How does an antibody grip a surface where exposed aromatic and aliphatic side chains lie among charged ones? The site on this target, a GIY-YIG domain-containing protein, poses that problem: covering nonpolar groups pays, but burying polar neighbours without partners costs. All structures and binding effects here are computed, not measured, and may be mistaken.

Target: MRIRQPCVYILASGRNGTLYTGVTSNLPARIWQHRNDVVEGFSHRYQVHMLVWYEVHELMESAISREKAIKKWNRAWKLGLIEKTNPCWCDLYPDLIP

Starting antibody Fv: VH: QVQLVQSGAEVKKPGASVKVSCKASGYTLSGSLIHWVRQAPGQGLEWIGEFISARRRANYNEKFKSKATMTVDTSTNTAYMELSSLRSEDTAVYYCASLKYKGEDELKFYWGQGTLVTVSS VL: DIQMTQSPSSLSASVGDRVTITCSASSSVYVIYWYQQKPGKAPKLLIYDADILQSGVPSRFSGSGSGTDYTFTISSLQPEDIATYYCQQLPYTPRTFGQGTKVEIK

Modelled complex:
């Protein structure tokens, strides 16, 4: 993965847990920030740290548009998205840090 | 205006303890990561450890794990680091630093002014 | 522990010169901070997350790199840039610093 690459991501507090959707140009650094509880907002308040899904984009505009769409989805649709590629709800963070 | 103000310089004998304070104003330590870093005279920066305010948990550099104890008092908005069993090689300036990301694109990062701890017989 | 090795340990350059400092990690890292420290003062954060300029820092400062190799550049050295510069990796504990690079004016 390039160090600067637009990504949409979903964090979870655990299997079938509380979800947080975000967008970033630097996924490894952003997930590190969340996991260390240094980002103000929802994920900090609710201890939502496990990376369960992400999607790489060529353009930041595309990633932002996708993130906005996913945020409007009902929970069942978000769970379906996660489970399509990550049925075990494995933490994907190790895949970002070879 | 944000400030991290540390307690004043200390002179200690070997074997003593010292507690360095780091009080924040204009900024809440809750939800931040507080680092403690030392710098011996003429030397580089050395990371001692950190306190994760949200988890109320410290992570220590193994070198300092039996020497340093880090806490945060949210009611006074003050971080503390206590050093025990002081030796002359612990003579250094000790810094606190606090970091917090505001959303995707802004880092709030502040240093204290430093506290000189001198350990001599 | 991840060792961070800066190169060079010191350098002397003229006002207006391009200055480059490297920081090499013993294993792959992906969050690097760069600091400036003037004598008798606390360090000041210049660059975070390898290449993001901190607010209020002049645009002549920049960072780049990935994996194990990171670079800090001053595009046109100014008299006020005389300082010691440090890199630090953040992803792993202990969150190690480089040994520092002292920058002086010729």

Numbering is sequential along each chain. Antibody residues are marked heavy or light; unmarked residues are the target's. Each step is compared with the best design so far, and mutations carry forward only where stated.

Does light p.Asp51Glu/p.Pro91Leu improve recognition of the target? Light Asp51 in CDR-L2 forms a salt bridge with Arg4; light Pro91 in CDR-L3 grazes Trp32.

Result: No, predicted recognition is about the same. Light Glu51 keeps the bridge and light Leu91 reaches Tyr93 and Ile97, but losses elsewhere may offset this.

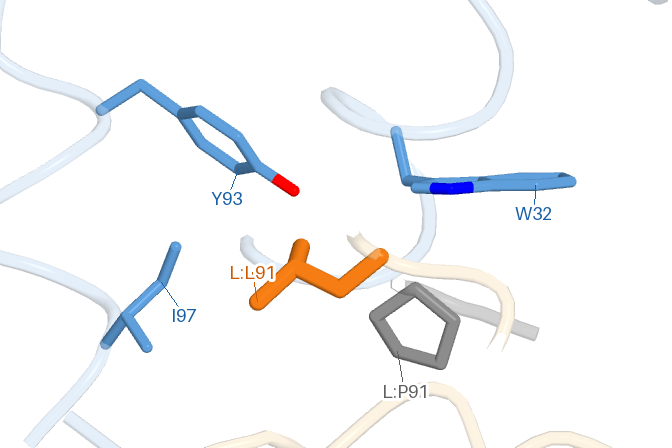
Light p.Pro91Leu beside Trp32, Tyr93 and Ile97, with the old side chain gray, the new orange and target residues blue. Each close-up shows one of several predicted models, with close polar atoms joined by dashes; some don't hold up in repeat predictions, and the text doesn't count them.

Does heavy p.Ala54Val/p.Arg55Tyr weaken the interaction? Both original CDR-H2 residues touch Asp37, the arginine forming a salt bridge there and hydrogen-bonding to the Arg35 backbone.

Result: Yes, the predicted interaction weakens. The complex cannot be modelled reliably, so crowding or lost charge is only a guess.

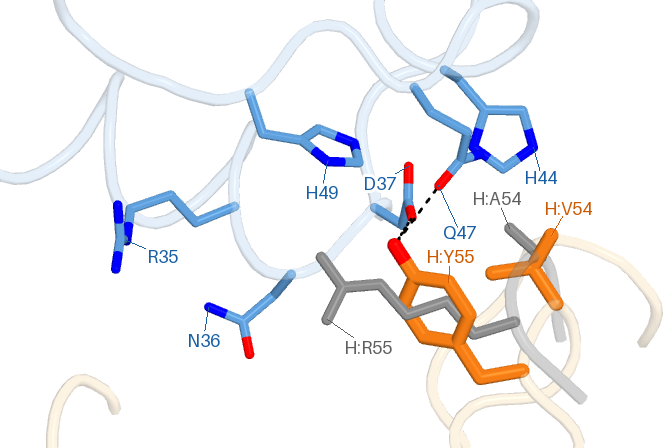
Heavy p.Ala54Val/p.Arg55Tyr near Arg35, Asp37 and His44.

Weaker or stronger: the binder with heavy p.Arg55Thr? This replaces the same partner of Arg35 and Asp37.

Result: Neither, by prediction. Threonine only brushes Asp37 and Gln47, suggesting that the salt bridge contributes little overall.

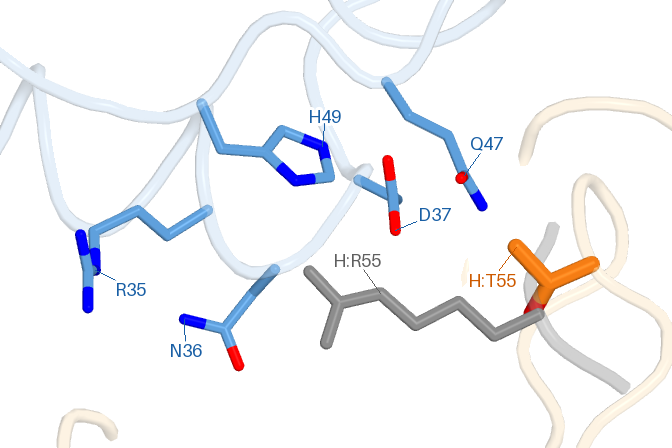
Heavy p.Arg55Thr near Arg35, Asp37 and Gln47.

Up, down or flat: how does heavy p.Gly31Ala affect binding? This CDR-H1 glycine skims Asp37, Val38 and His44.

Result: Flat, as computed. The added methyl rests against His44, probably too small a contact to matter.

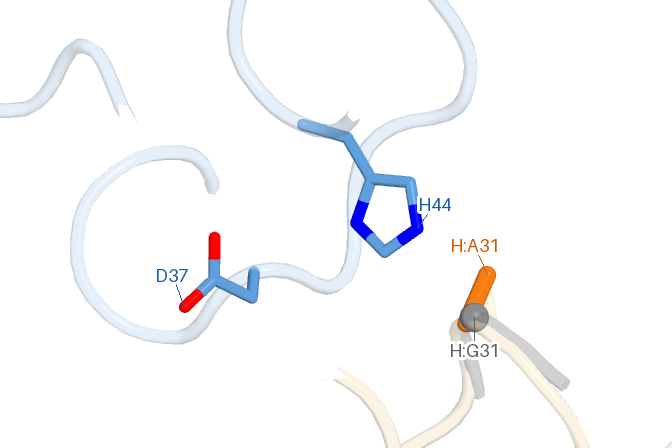
Heavy p.Gly31Ala beside Asp37 and His44.

In which direction does light p.Arg95Gly shift affinity? This CDR-L3 arginine hydrogen-bonds to Asn36.

Result: Downward; predicted affinity drops. Glycine makes no lasting contact, although heavy Leu33 gains one with Trp32. The lost bond or a looser loop could be responsible.

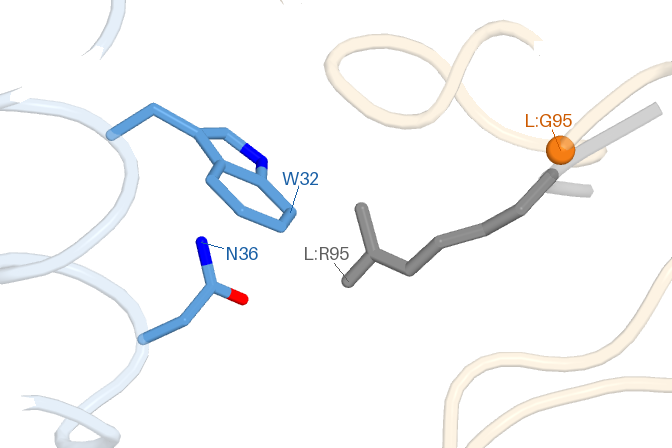
Light p.Arg95Gly beside Trp32 and Asn36.

Does light p.Tyr33Ile improve recognition? This CDR-L1 tyrosine only just reaches Trp32.

Result: No, predicted recognition worsens, and no dependable binding arrangement emerges. So faint a contact hardly explains the loss; the ring may support neighbouring loops.

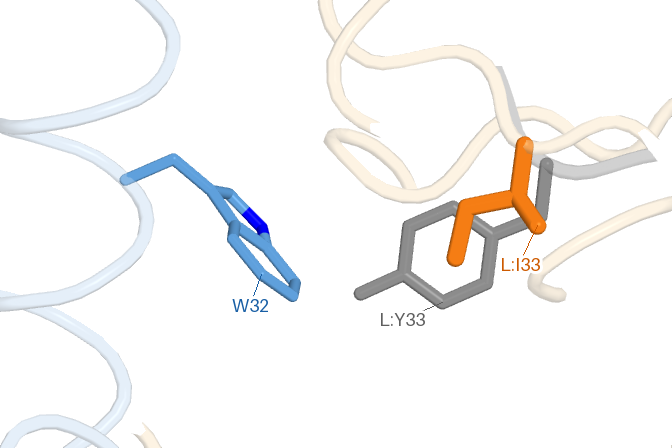
Light p.Tyr33Ile beside Trp32.

Does heavy p.Leu33Gly/light p.Leu90Ser weaken the interaction? Heavy Leu33 in CDR-H1 lies against Val38; light Leu90 in CDR-L3 meets Trp32 through packing and a backbone hydrogen bond.

Result: Yes, predicted binding weakens greatly, leaving the antibody's placement uncertain. Stripping nonpolar cover from both spots is a plausible cause, though neither mutation is tested alone.

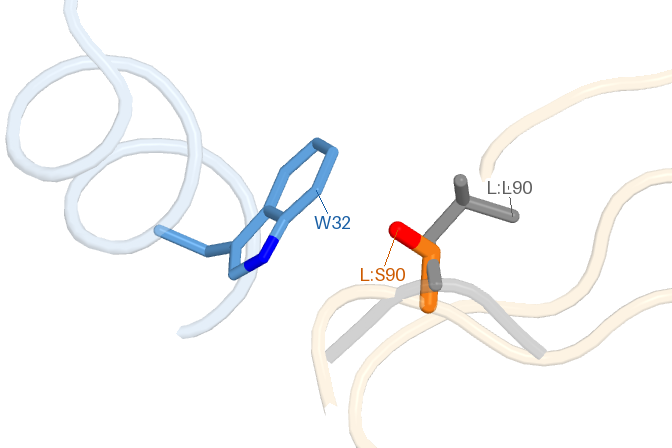
Light p.Leu90Ser beside Trp32, with the variant overlaid on the earlier design's pose.

Weaker or stronger: the binder with heavy p.Tyr101Phe/light p.Tyr30Arg? Heavy Tyr101 in CDR-H3 contacts Gln33, Val38 and Val39, pairing backbones with Val38 and Glu40. Light Tyr30 in CDR-L1 covers Pro28, Ala29 and Ile97 and hydrogen-bonds to Tyr93.

Result: Far weaker in the prediction, with no trustworthy structure. Arginine's charge may suit that nonpolar patch poorly, but the two effects cannot be separated.

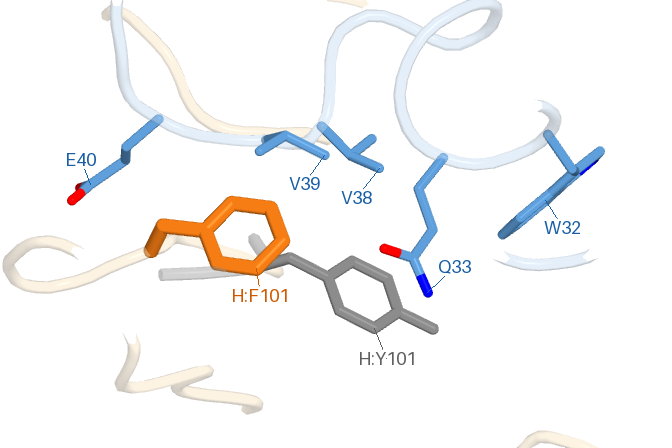
Heavy p.Tyr101Phe near Gln33, Val38 and Glu40, overlaid on the earlier design's pose.

Up, down or flat: how does heavy p.Ile52Lys/light p.Tyr30Phe affect binding? Heavy Ile52 in CDR-H2 grazes Asn36 and Asp37; light Tyr30 covers its nonpolar patch and bonds to Tyr93.

Result: Up, by prediction, and both mutations carry forward. Heavy Lys52 lies along Asn36 and hydrogen-bonds to it. Light Phe30 loses the hydrogen bond but adds packing against Trp32 and Tyr93. Either the new polar link or the broader nonpolar contact could account for the gain.

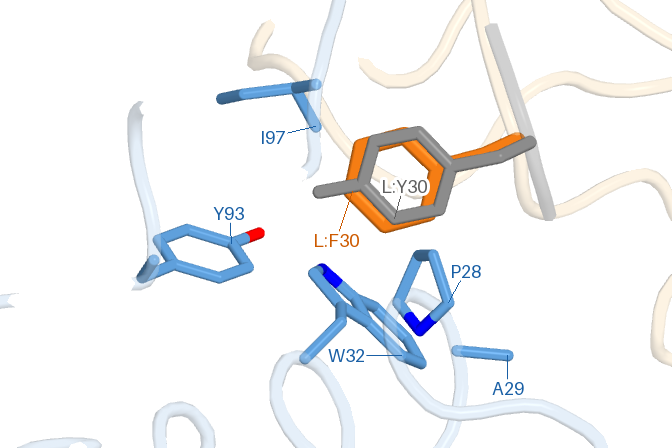
Light p.Tyr30Phe among Pro28, Ala29, Trp32, Tyr93 and Ile97.

In which direction does light p.Pro91Phe/p.Arg95Lys shift affinity? The proline brushes Trp32, and the arginine bonds to Asn36.

Result: Downward; affinity is expected to fall. Light Phe91 contacts Trp32, Tyr93 and Ile97, but the shorter light Lys95 loses the bond, and heavy Glu104 loses contacts with Thr24 and Ser25. These losses may outweigh the extra packing.

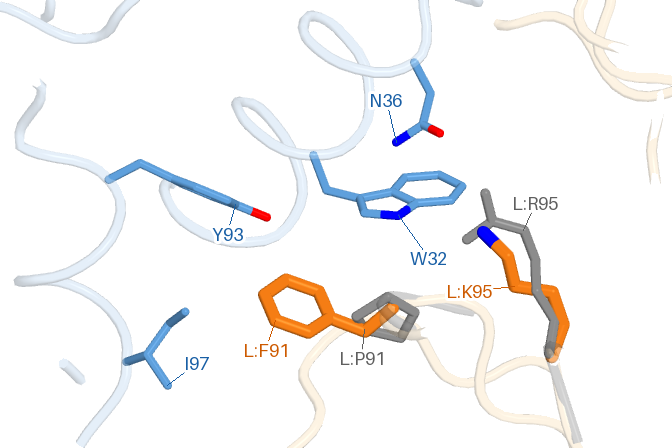
Light p.Pro91Phe/p.Arg95Lys near Trp32, Asn36, Tyr93 and Ile97.

Does heavy p.Tyr101Phe/light p.Phe30Tyr improve recognition? Heavy Tyr101 holds Gln33 and the Val38 to Glu40 stretch; light Phe30 touches Pro28, Ala29, Trp32, Tyr93 and Ile97.

Result: No, predicted recognition worsens sharply. Heavy Phe101 preserves its predecessor's contacts, while light Tyr30 bonds to Tyr93 again, gains Ile3 and leaves Trp32. Heavy Glu104 loses bonds to Arg4 and Ser25. The restored hydroxyl may shift the fit, though the contacts do not fully explain so large a drop.

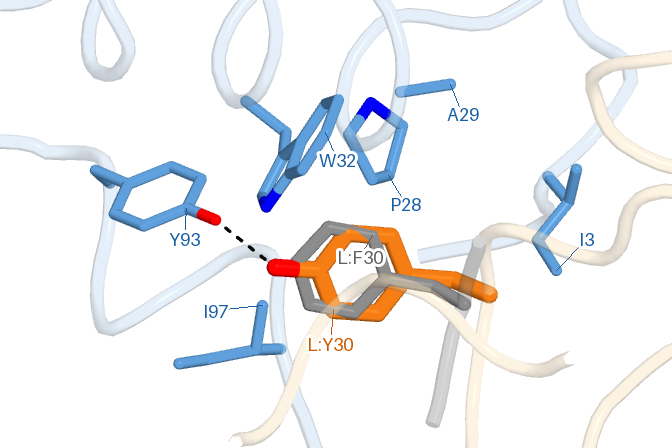
Light p.Phe30Tyr near Ile3, Trp32 and Tyr93.

Does light p.Val31Ile weaken the interaction? This CDR-L1 valine sits against Ala29 and Trp32.

Result: No, the predicted interaction tightens, and the mutation is kept. Isoleucine has the same partners, so its extra carbon probably fills the space against the target helix better. Nearby, light Phe30 trades Tyr93 for Pro98.

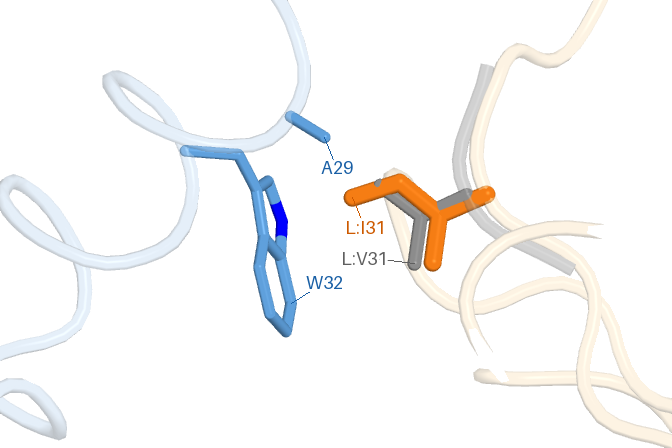
Light p.Val31Ile beside Ala29 and Trp32.

Weaker or stronger: the binder with heavy p.Ala54Asn/heavy p.Lys100His/light p.Arg95Leu? Heavy Ala54 touches Asp37, heavy Lys100 in CDR-H3 touches Glu40, and light Arg95 now only skims Trp32 and Asn36.

Result: Neither, as modelled. Heavy Asn54 adds His44, heavy His100 retains Glu40, and light Leu95 makes no persistent contact. The arginine may be easier to replace with its hydrogen bond already absent, or opposing effects may cancel.

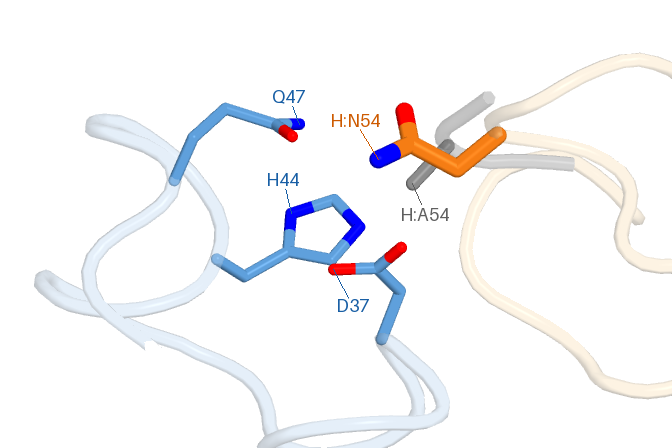
Heavy p.Ala54Asn near Asp37, His44 and Gln47.

Up, down or flat: how does heavy p.Tyr101Phe/light p.Pro91Leu affect binding? Heavy Tyr101 rests on Gln33 and Val38, pairing backbones with Val38 and Glu40; the light Pro91 backbone now bonds to Trp32.

Result: Up, as computed, and both mutations stay. Heavy Phe101 keeps those contacts, while light Leu91 merely grazes Trp32, Tyr93 and Ile97. Backbone hydrogen bonds form from heavy Glu104 to Gln33 and light Leu90 to Trp32, although heavy Lys52 loses its bond. Neither mutation brought a predicted gain in earlier combinations, so the benefit probably depends on context.

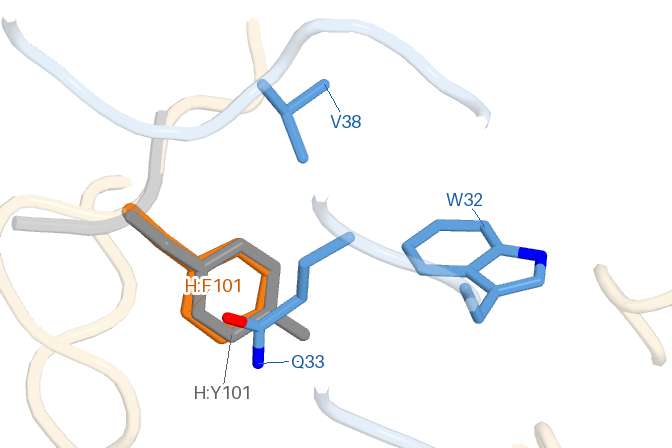
Heavy p.Tyr101Phe beside Trp32, Gln33 and Val38.

In which direction does heavy p.Thr28Glu shift affinity? This CDR-H1 threonine has no regular partner on the target.

Result: Neither direction; predicted affinity is essentially unchanged. Glutamate also finds no partner, presumably lying too far away.

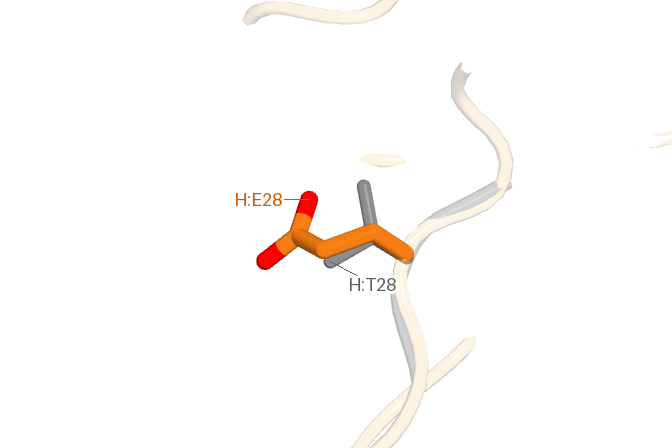
Heavy p.Thr28Glu, with no target residue close enough to draw.

Does heavy p.Ile34Leu/heavy p.Arg57Glu/light p.Val29Ser improve recognition? The original residues, in CDR-H1, CDR-H2 and CDR-L1 respectively, make no sustained target contact.

Result: Yes, predicted recognition improves, and all three are kept. The replacements also stay off the target, so contacts do not explain the gain. Loop shape or overall charge might.

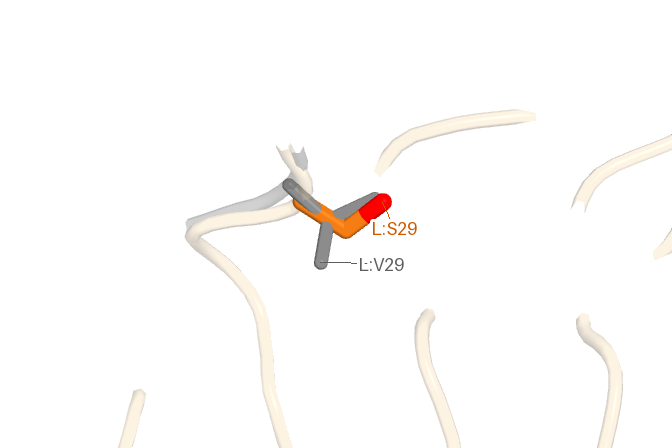
Light p.Val29Ser, with no target residue near enough to show.

Which design is best overall? The one from that last step, predicted to bind far better than the start, with a confidently modelled interface. It carries heavy p.Ile34Leu/p.Ile52Lys/p.Arg57Glu/p.Tyr101Phe and light p.Val29Ser/p.Tyr30Phe/p.Val31Ile/p.Pro91Leu.

Final design: VH: QVQLVQSGAEVKKPGASVKVSCKASGYTLSGSLLHWVRQAPGQGLEWIGEFKSARREANYNEKFKSKATMTVDTSTNTAYMELSSLRSEDTAVYYCASLKFKGEDELKFYWGQGTLVTVSS VL: DIQMTQSPSSLSASVGDRVTITCSASSSSFIIYWYQQKPGKAPKLLIYDADILQSGVPSRFSGSGSGTDYTFTISSLQPEDIATYYCQQLLYTPRTFGQGTKVEIK

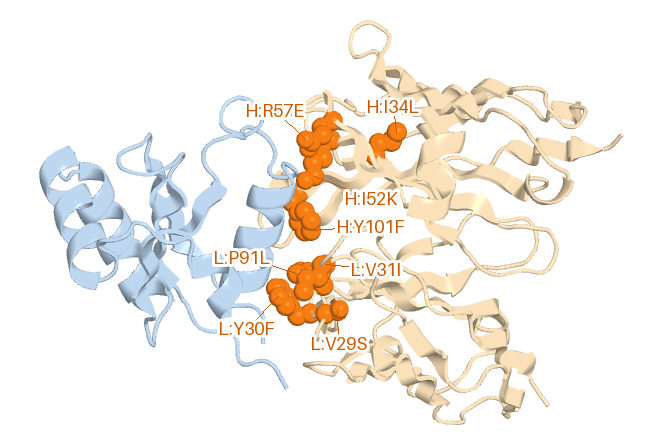
The final complex, with the target pale blue, the binder pale orange and side chains that differ from the start as orange spheres.

What does this target want from a binder? The predictions favor nonpolar cover over Pro28, Ala29, Trp32 and Ile97, supplied by light Phe30, light Ile31 and light Leu91; only the isoleucine's benefit is isolated. On Val38 they favor heavy Leu33, heavy Leu99 and an aromatic ring at heavy 101, whose backbone pairs with the target loop. Polar partners complete the modelled interface: heavy Lys52 and light Arg95 at Asn36, heavy Glu104 at Thr24 and Ser25, and an acidic side chain at light 51 for Arg4. The heavy Arg55 salt bridge appears dispensable.

The predictions disfavor glycine at light 95 and isoleucine at light 33. From combined mutations, they also caution against arginine or a restored tyrosine at light 30, shrinking heavy Leu33 and light Leu90 together, heavy Val54 with heavy Tyr55, and light Phe91 with light Lys95.